# Designing a minibinder for an Nmd3 N-terminal domain-containing protein from Planctomycetota

Target: MKKASRFNKHTRGQLSNENDPYLPPKGKGLPSVSLCKDCTAVYQNKKWFLDPKLYEKKKAMKTVNWVTCPACKKIKENVPGGIVKLKGDFLKEHKQEIMNLIRHEDERSKTYNPLKRIMKIQEKNNEIEIHTTTGTLAQRIGSILFKAYDGEVEYKKHENMKFIRVEWRR

Starting binder: SKKNKIMQKLIDLIYDAVFSGDEKIFKKRLKKIIKLAEKKDRKEIFENALDYLEEEIKESESFDPELAENYKRMYKLVKKVLKEQ

This is the structural model for those sequences.
Amino acid sequence: MKKASRFNKHTRGQLSNENDPYLPPKGKGLPSVSLCKDCTAVYQNKKWFLDPKLYEKKKAMKTVNWVTCPACKKIKENVPGGIVKLKGDFLKEHKQEIMNLIRHEDERSKTYNPLKRIMKIQEKNNEIEIHTTTGTLAQRIGSILFKAYDGEVEYKKHENMKFIRVEWRR
Amino acid sequence: SKKNKIMQKLIDLIYDAVFSGDEKIFKKRLKKIIKLAEKKDRKEIFENALDYLEEEIKESESFDPELAENYKRMYKLVKKVLKEQ
């Protein structure tokens, strides 16, 4: 076939936030103390926190910059970083148990990166589809299900859509 | 498959270890998990772990620079262990 295929040996620049339109460019942070208009995310000291008590405290300040945080922006624009599909007879028989585990992991993930969130959950034909703001949360959901219940986990990257698809089947 | 199971164990290790900060324990556990893999699969398993870490770095870098640095240190450790294999 053709000439040598192009491959993903691009420069380290593909790890920068300039390749993700939902992240601020490196070196251009938000003003100190920015609050999300749509959730309780607080940006200060170049870091995001998801903390309702801190949010209310900072909300009373004289100068507050209001923004839409990256997670809420992805939710509003329906641009997931990951999609998880759950399938199988075991899923059907243990649905509530499985969903409780996933929601627990969602809460745990927020302590690591407060912008990692489940965007929506859809049930169709005894299958469950979960959309996440980040691809790593989708991968983590696959990992915890495999750890807890075994089954089959598969990952597929969609370069044209810039997201990852995870399928767990049992 | 056994390969997929080991890949999931590495993702779990990375996730659990990022806040502990103990590089020696991470390295020791990483080596133990890799030895569970057949030699033919080890490169693919390491590359999967590196791909996962690259995404965590990308996602963290502008939100939480300290977390991003923790993932970068783990990335370097995984590459170092790969070279030692």
């Amino acid at each position: 076939m053709k000439k040598a295929s192009r491959f993903n040996k691009h420069t380290r620049g593909q790890l920068s936030n300039e390749n993700d339109p939902y992240l601020p460019p490196k070196g251009k942070g938000l003003p100190s103390v920015s609050l999300c208009k749509d959730c309780t995310a607080v940006y200060q000291n170049k870091k995001w926190f998801l903390d309702p008590k801190l949010y209310e405290k900072k909300k009373a300040m004289k100068t507050v910059n209001w923004v839409t945080c990256p997670a809420c922006k992805k939710i509003k624009e329906n641009v997931p970083g990951g999609i998880v599909k759950l399938k199988g007879d075991f899923l059907k028989e243990h649905k509530q148990e499985i969903m409780n585990l996933i929601r627990h992991e969602d809460e745990r993930s927020k302590t690591y990166n407060p912008l990692k969130r489940i965007m929506k959950i859809q049930e169709k034909n005894n299958e469950i589809e979960i959309h996440t703001t980040t691809g790593t949360l989708a991968q983590r959901i696959g990992s915890i299900l495999f750890k807890a219940y075994d089954g089959e986990v598969e990952y597929k990257k969609h370069e044209n859509m810039k997201f990852i698809r995870v399928e767990w089947r049992r | 498959s056994k390969k997929n199971k080991i890949m999931q164990k590495l993702i779990d290790l990375i996730y659990d270890a990022v806040f502990s900060g103990d590089e020696k324990i991470f390295k020791k556990r990483l080596k133990k998990i890799i030895k569970l893999a057949e030699k033919k699969d080890r490169k693919e398993i390491f590359e999967n772990a590196l791909d996962y870490l690259e995404e965590e770095i990308k996602e963290s870098e502008s939100f939480d620079p300290e977390l991003a640095e923790n993932y970068k240190r783990m990335y370097k450790l995984v590459k170092k262990v790969l070279k030692e294999q």

Every structure and binding outcome here is computed rather than measured.

## Helix 1 and the end of helix 3

Is the binder's D16W/F63K variant predicted to be better, worse or tied? Far worse, with no reliable placement on the target. In the parent, F63 rests against the target's W48 and N113 and shares a backbone hydrogen bond with W48, while D16 has no lasting contact. Lysine may suit that aromatic neighbour poorly, but either mutation could be responsible.

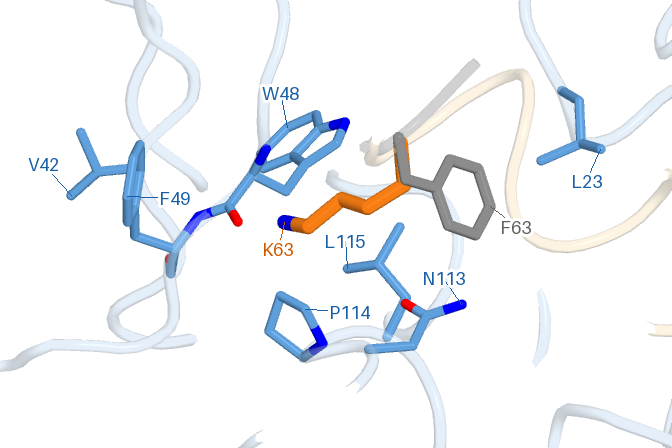
F63K, overlaid on the parent's pose near the target's W48 and N113, with the old side chain gray, the new one orange and target residues blue. In every panel, a dashed line is a polar contact in that particular model; a bond that most other predictions lack is treated as absent in the text.

Does Q8R/Y75F bind more tightly or more loosely? More loosely, the prediction says, and its position is uncertain. The parent's Q8 fits against the target's S143, F146 and Y155, hydrogen-bonding to Y155, whereas Y75 stays off the target. Arginine may be too long for that site.

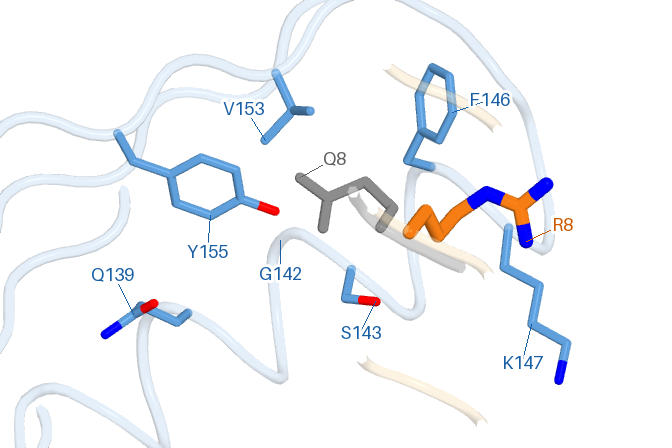
Q8R beside the target's S143, F146 and Y155.

## Helix 3 and its neighbours

What is the likely effect of Y52F/E56R? A large predicted loss, with no dependable pose. The parent's Y52 lies against the target's T136 and Q139, and E56 forms a salt bridge with the target's K116. Arginine could turn that attraction into repulsion, though the missing tyrosine hydroxyl may also matter.

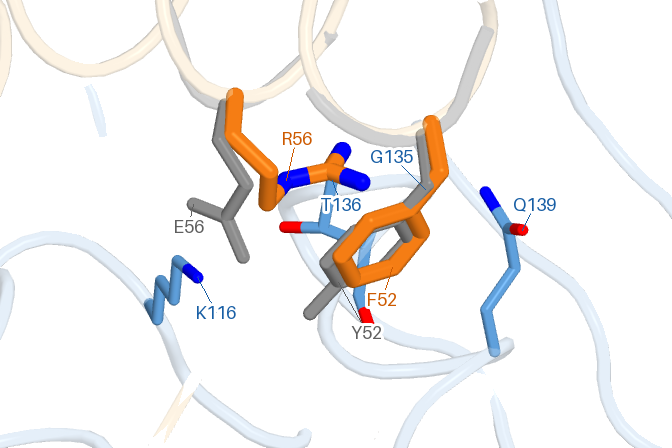
Y52F/E56R, overlaid on the parent's pose near the target's K116, T136 and Q139.

Does V18E/E56H hurt binding? No, it is predicted to help, and this design becomes the parent. V18 had no lasting contact, but E18 takes over the salt bridge to the target's K116 from position 56. As the binder shifts, H56 stays against the target's T136 and hydrogen-bonds to Q139. The pair seems to keep one interaction while adding another.

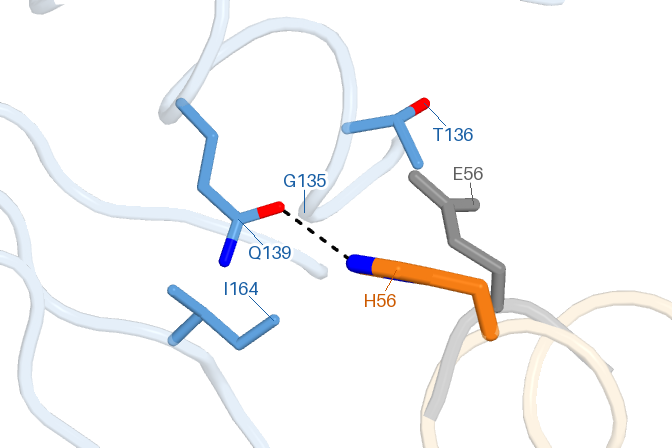
E56H near the target's T136 and Q139, with the earlier binder overlaid on the variant's pose.

Is K5S/N70W an upgrade? No, a predicted downgrade. K5 rests on the target's F146, which the short serine only grazes, and position 70 stays off the target. The binder moves and its M7 leaves the target's Y155. Losing lysine's long carbon chain may loosen this end of helix 1.

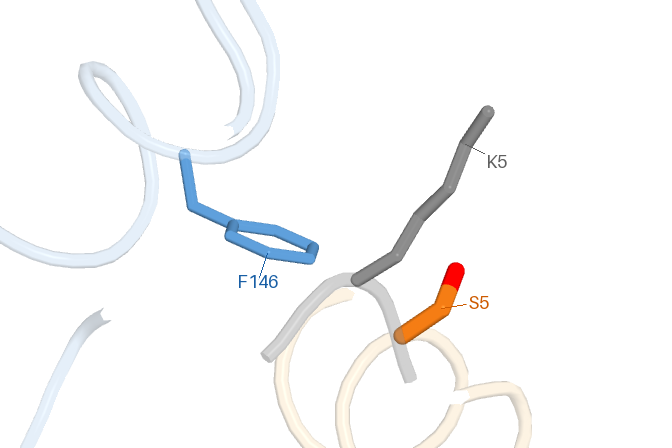
K5S beside the target's F146.

Would E59D/S62Q be better, worse or tied? Far better in the prediction, so it is the new parent. E59 touched the target's T134 and hydrogen-bonded to the G135 backbone. The shorter D59 nestles against T134 and T136, bonding to both the backbone and side chain of T136. Q62 brushes the target's L23, W48, K74 and L115, where serine made no lasting contact.

The shifted pose also lets the binder's F63 bond to the target's W48 backbone and lie against W48 and Y112. Aspartate may seat helix 3 more snugly, though the two mutations' contributions cannot be separated.

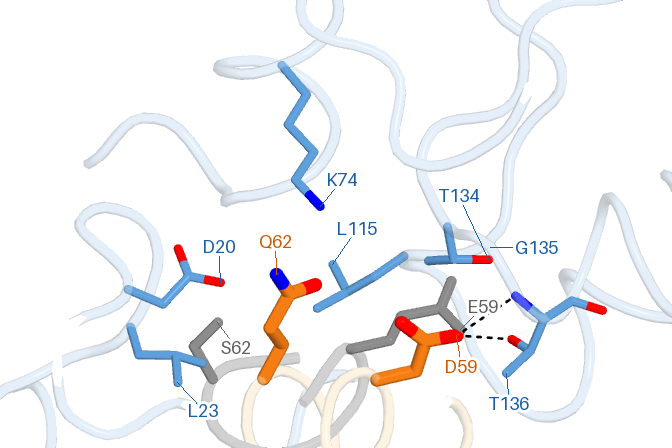
E59D/S62Q near the target's L23, L115, T134 and T136, with the earlier binder overlaid on the variant's pose.

Does F19Y/K58Y tighten or loosen binding? It is predicted to loosen it greatly. F19 lay against the target's Y112, a contact Y19 lacks. Y58 meets the target's N17, whereas K58 only skimmed K162. The binder's E18 salt bridge and F63 backbone bond also disappear, so the added contact seems poor compensation.

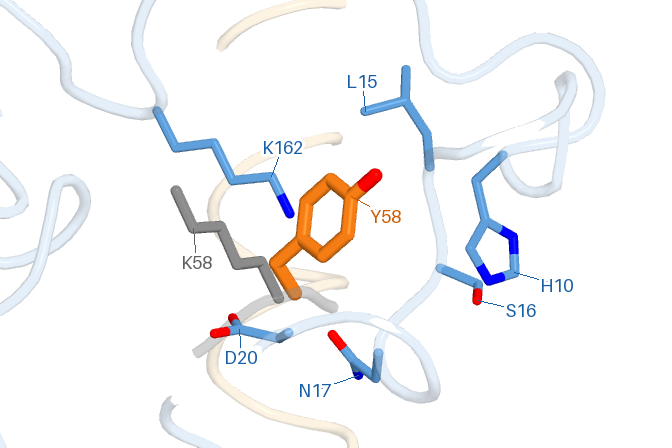
K58Y near the target's N17 and K162.

## Position 63 and its surroundings

What is Q8S/F63S likely to do? Predicted binding barely changes, and the parent stays. Q8 touched only the target's F146, while in a shifted pose S8 also meets S143 and hydrogen-bonds to Y155. S63 loses most of phenylalanine's packing across the target's W48 and Y112 to L115, but keeps the W48 backbone bond and hydrogen-bonds to N113. Gains and losses may cancel.

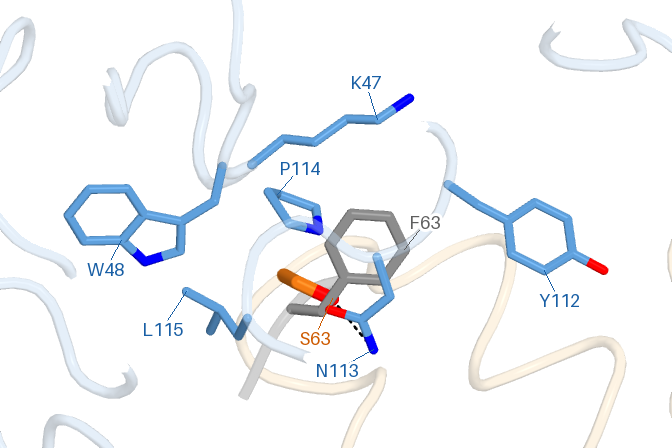
F63S beside the target's W48, Y112, N113 and L115.

Does F63S/L67P harm binding? Yes, predicted binding suffers. S63 keeps a hydrogen bond to the target's W48 but trades the ring's broad packing for contact with P70. P67 reaches the target's K47, unlike leucine, while the binder's D64 loses its packing there. Since F63S was tolerated alongside Q8S, proline may be distorting helix 4.

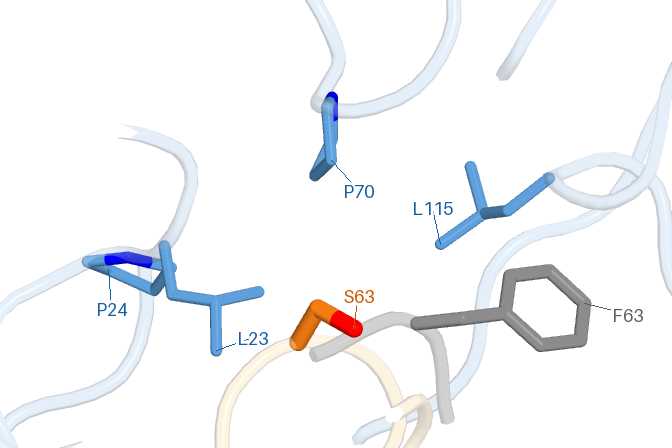
F63S near the target's P70 and L115, with the earlier binder overlaid on the variant's pose.

Is L36Q/F63S an improvement? No, a large predicted step down. S63 hydrogen-bonds to the target's N113 but loses W48, and the binder's E18 and F19 lose their holds on the target's K116 and Y112. Position 36, in helix 2, has no lasting target contact in either form, so a polar glutamine there may unsettle the binder's own fold.

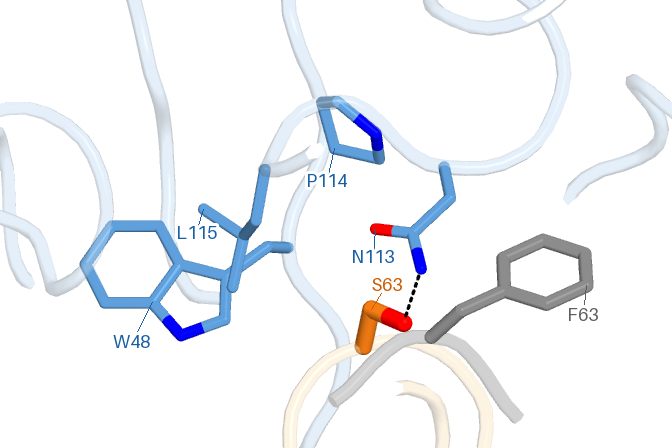
F63S near the target's W48 and N113, with the earlier binder overlaid on the variant's pose.

## Between helices 1 and 3

Does E47Q/H56E come out better, worse or tied? Far worse by prediction, with no trustworthy pose. The parent's H56 rests on the target's T136, and E47 has no lasting contact. Glutamate served at 56 in the starting binder, but might now repel the binder's E18 near the target's K116. The contacts cannot settle this.

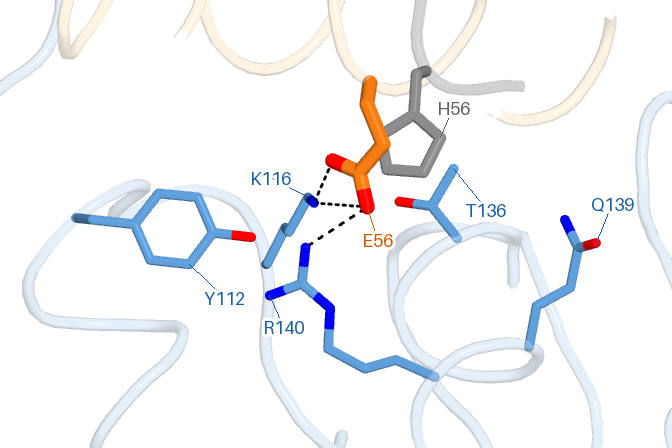
H56E near the target's K116, T136 and Q139.

Does Q8S/Y15S bind more tightly or more loosely? Neither: it is predicted to bind about as well, and is not kept. S8 again adds the target's S143 and Y155 to its F146 contact. S15 still touches the target's R140 but lacks tyrosine's hydrogen bond to R108. The shifted binder also loses its E18 salt bridge, perhaps offset by new contacts from its N4 to the target's V153 through Y155.

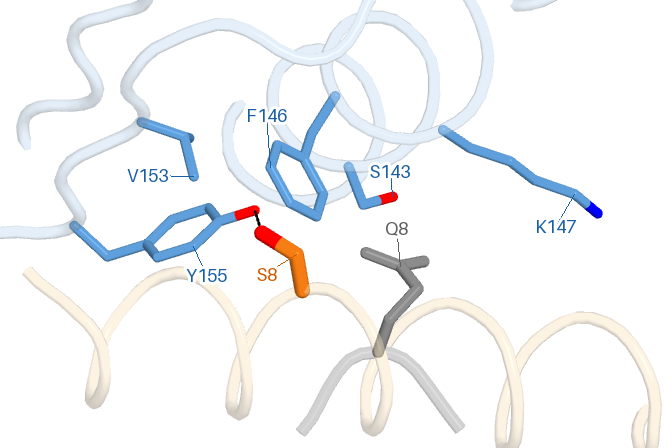
Q8S beside the target's S143, F146 and Y155.

What should we expect from Y15F/E18I? A large predicted loss. The pose changes, and F15 leaves the target's R108 and R140 for Y155. I18 keeps neither glutamate's bridge to the target's K116 nor its contact with Y112. The R108 and K116 bonds were also absent in Q8S/Y15S, so the displacement of helix 1 may matter more than either bond.

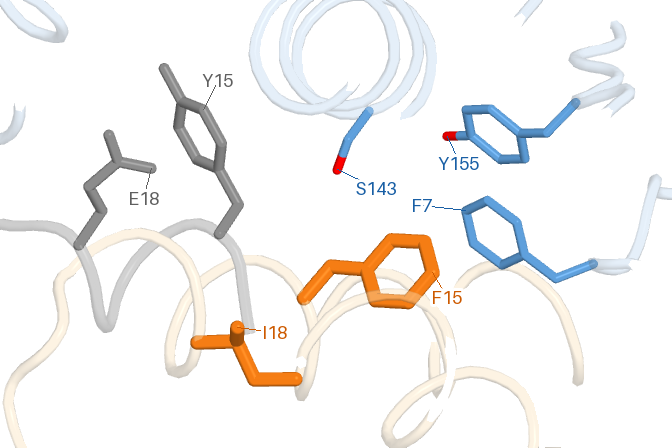
Y15F/E18I with the target's F7, S143 and Y155, and the earlier binder overlaid on the variant's pose.

## Along helix 3 and the following loop

Does Q62G/D64S weaken binding? Yes, severely, according to the prediction. G62 loses glutamine's light contacts, and S64 loses aspartate's salt bridge to the target's K47. Between them, the binder's F63 gives up its backbone bond to the target's W48. Glycine's flexibility and the missing charge could both loosen this segment.

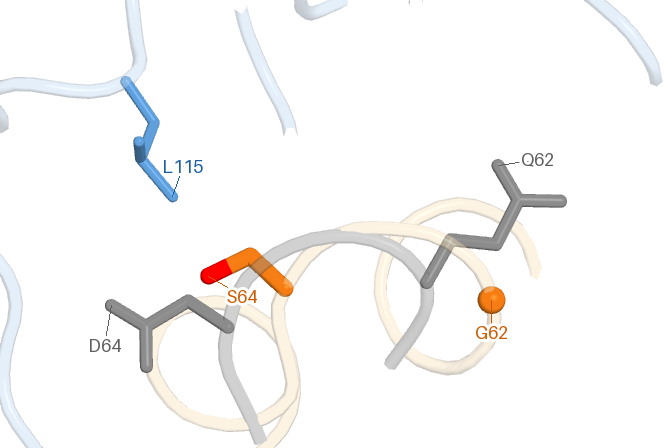
Q62G/D64S near the target's L115, with the earlier binder overlaid on the variant's pose.

Is D51E/H56N an upgrade? No, a steep predicted downgrade, without a convincing pose. Asparagine may not replace the histidine ring against the target's T136. D51 had no lasting contact, and the contacts do little to explain so large a drop.

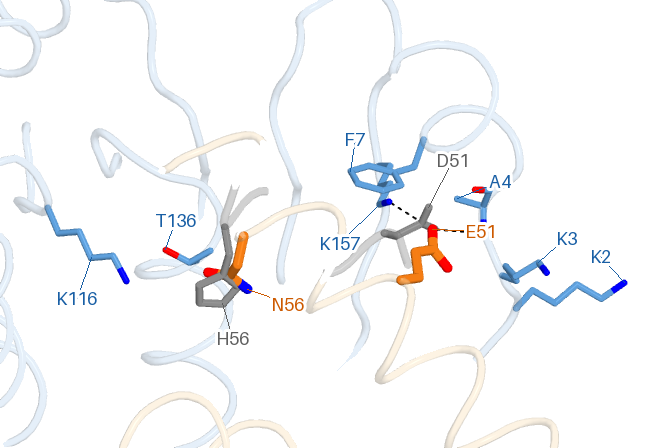
D51E/H56N with the target's K116, T136 and K157.

Is D59E/E61K better, worse or tied? It is predicted to be far worse, with no reliable placement. The parent's D59 hydrogen-bonds to the target's T136, while E61 has no lasting contact. Earlier parents accommodated E59, so its extra length may be only part of the cost, with the charge reversal at 61 contributing too.

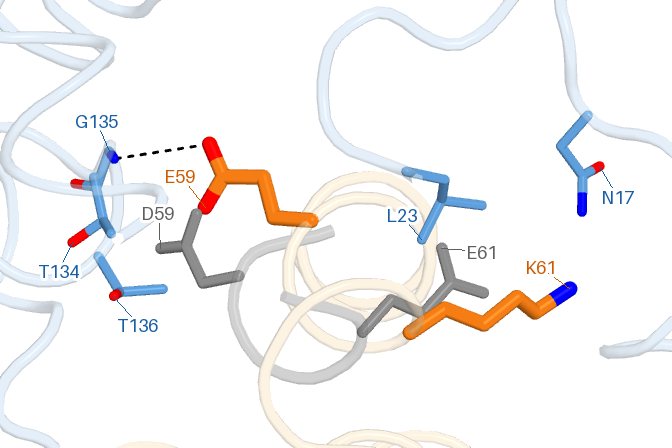
D59E/E61K near the target's N17, T134 and T136.

## The whole interface

The best design carries V18E/E56H/E59D/S62Q. It has a confidently modelled interface and is predicted to bind far better than the starting binder.

Final binder: SKKNKIMQKLIDLIYDAEFSGDEKIFKKRLKKIIKLAEKKDRKEIFENALDYLEEHIKDSEQFDPELAENYKRMYKLVKKVLKEQ

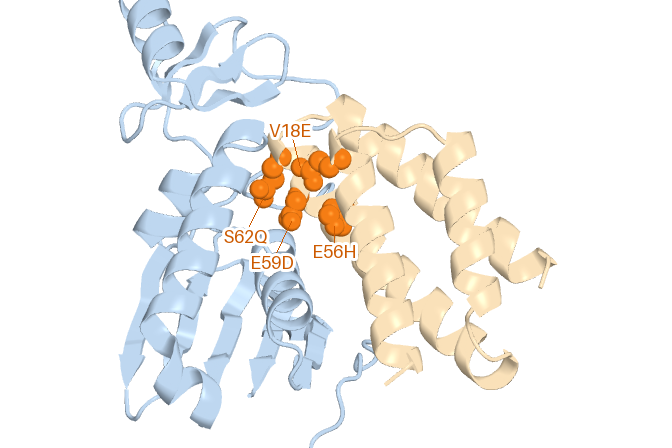
The final complex, with the target pale blue, the binder pale orange and side chains that differ from the start as orange spheres.

On helix 3, the predictions favor a short acid at binder position 59 to hydrogen-bond with the target's T136, with histidine at 56 and glutamine at 62. The binder's E54 and E55 pair with the target's K157, and D64 with K47. Position 63 supplies a backbone bond to the target's W48 and, as phenylalanine, broad packing. Serine there holds level only alongside Q8S.

On helix 1, they favor glutamate at 18 for the target's K116 and phenylalanine at 19 for Y112, supported by the binder's I11 against the target's Y155 and D12 paired with K147. Position 8 accepts glutamine or serine, and position 15 accepts tyrosine or, with Q8S, serine.

The predictions discourage positive charges at binder positions 8, 56, 61 and 63, glycine at 62, proline at 67, a polar residue at 36 and removal of the acids at 18 or 64. Each of these warnings comes from paired mutations, so none is established for one residue alone.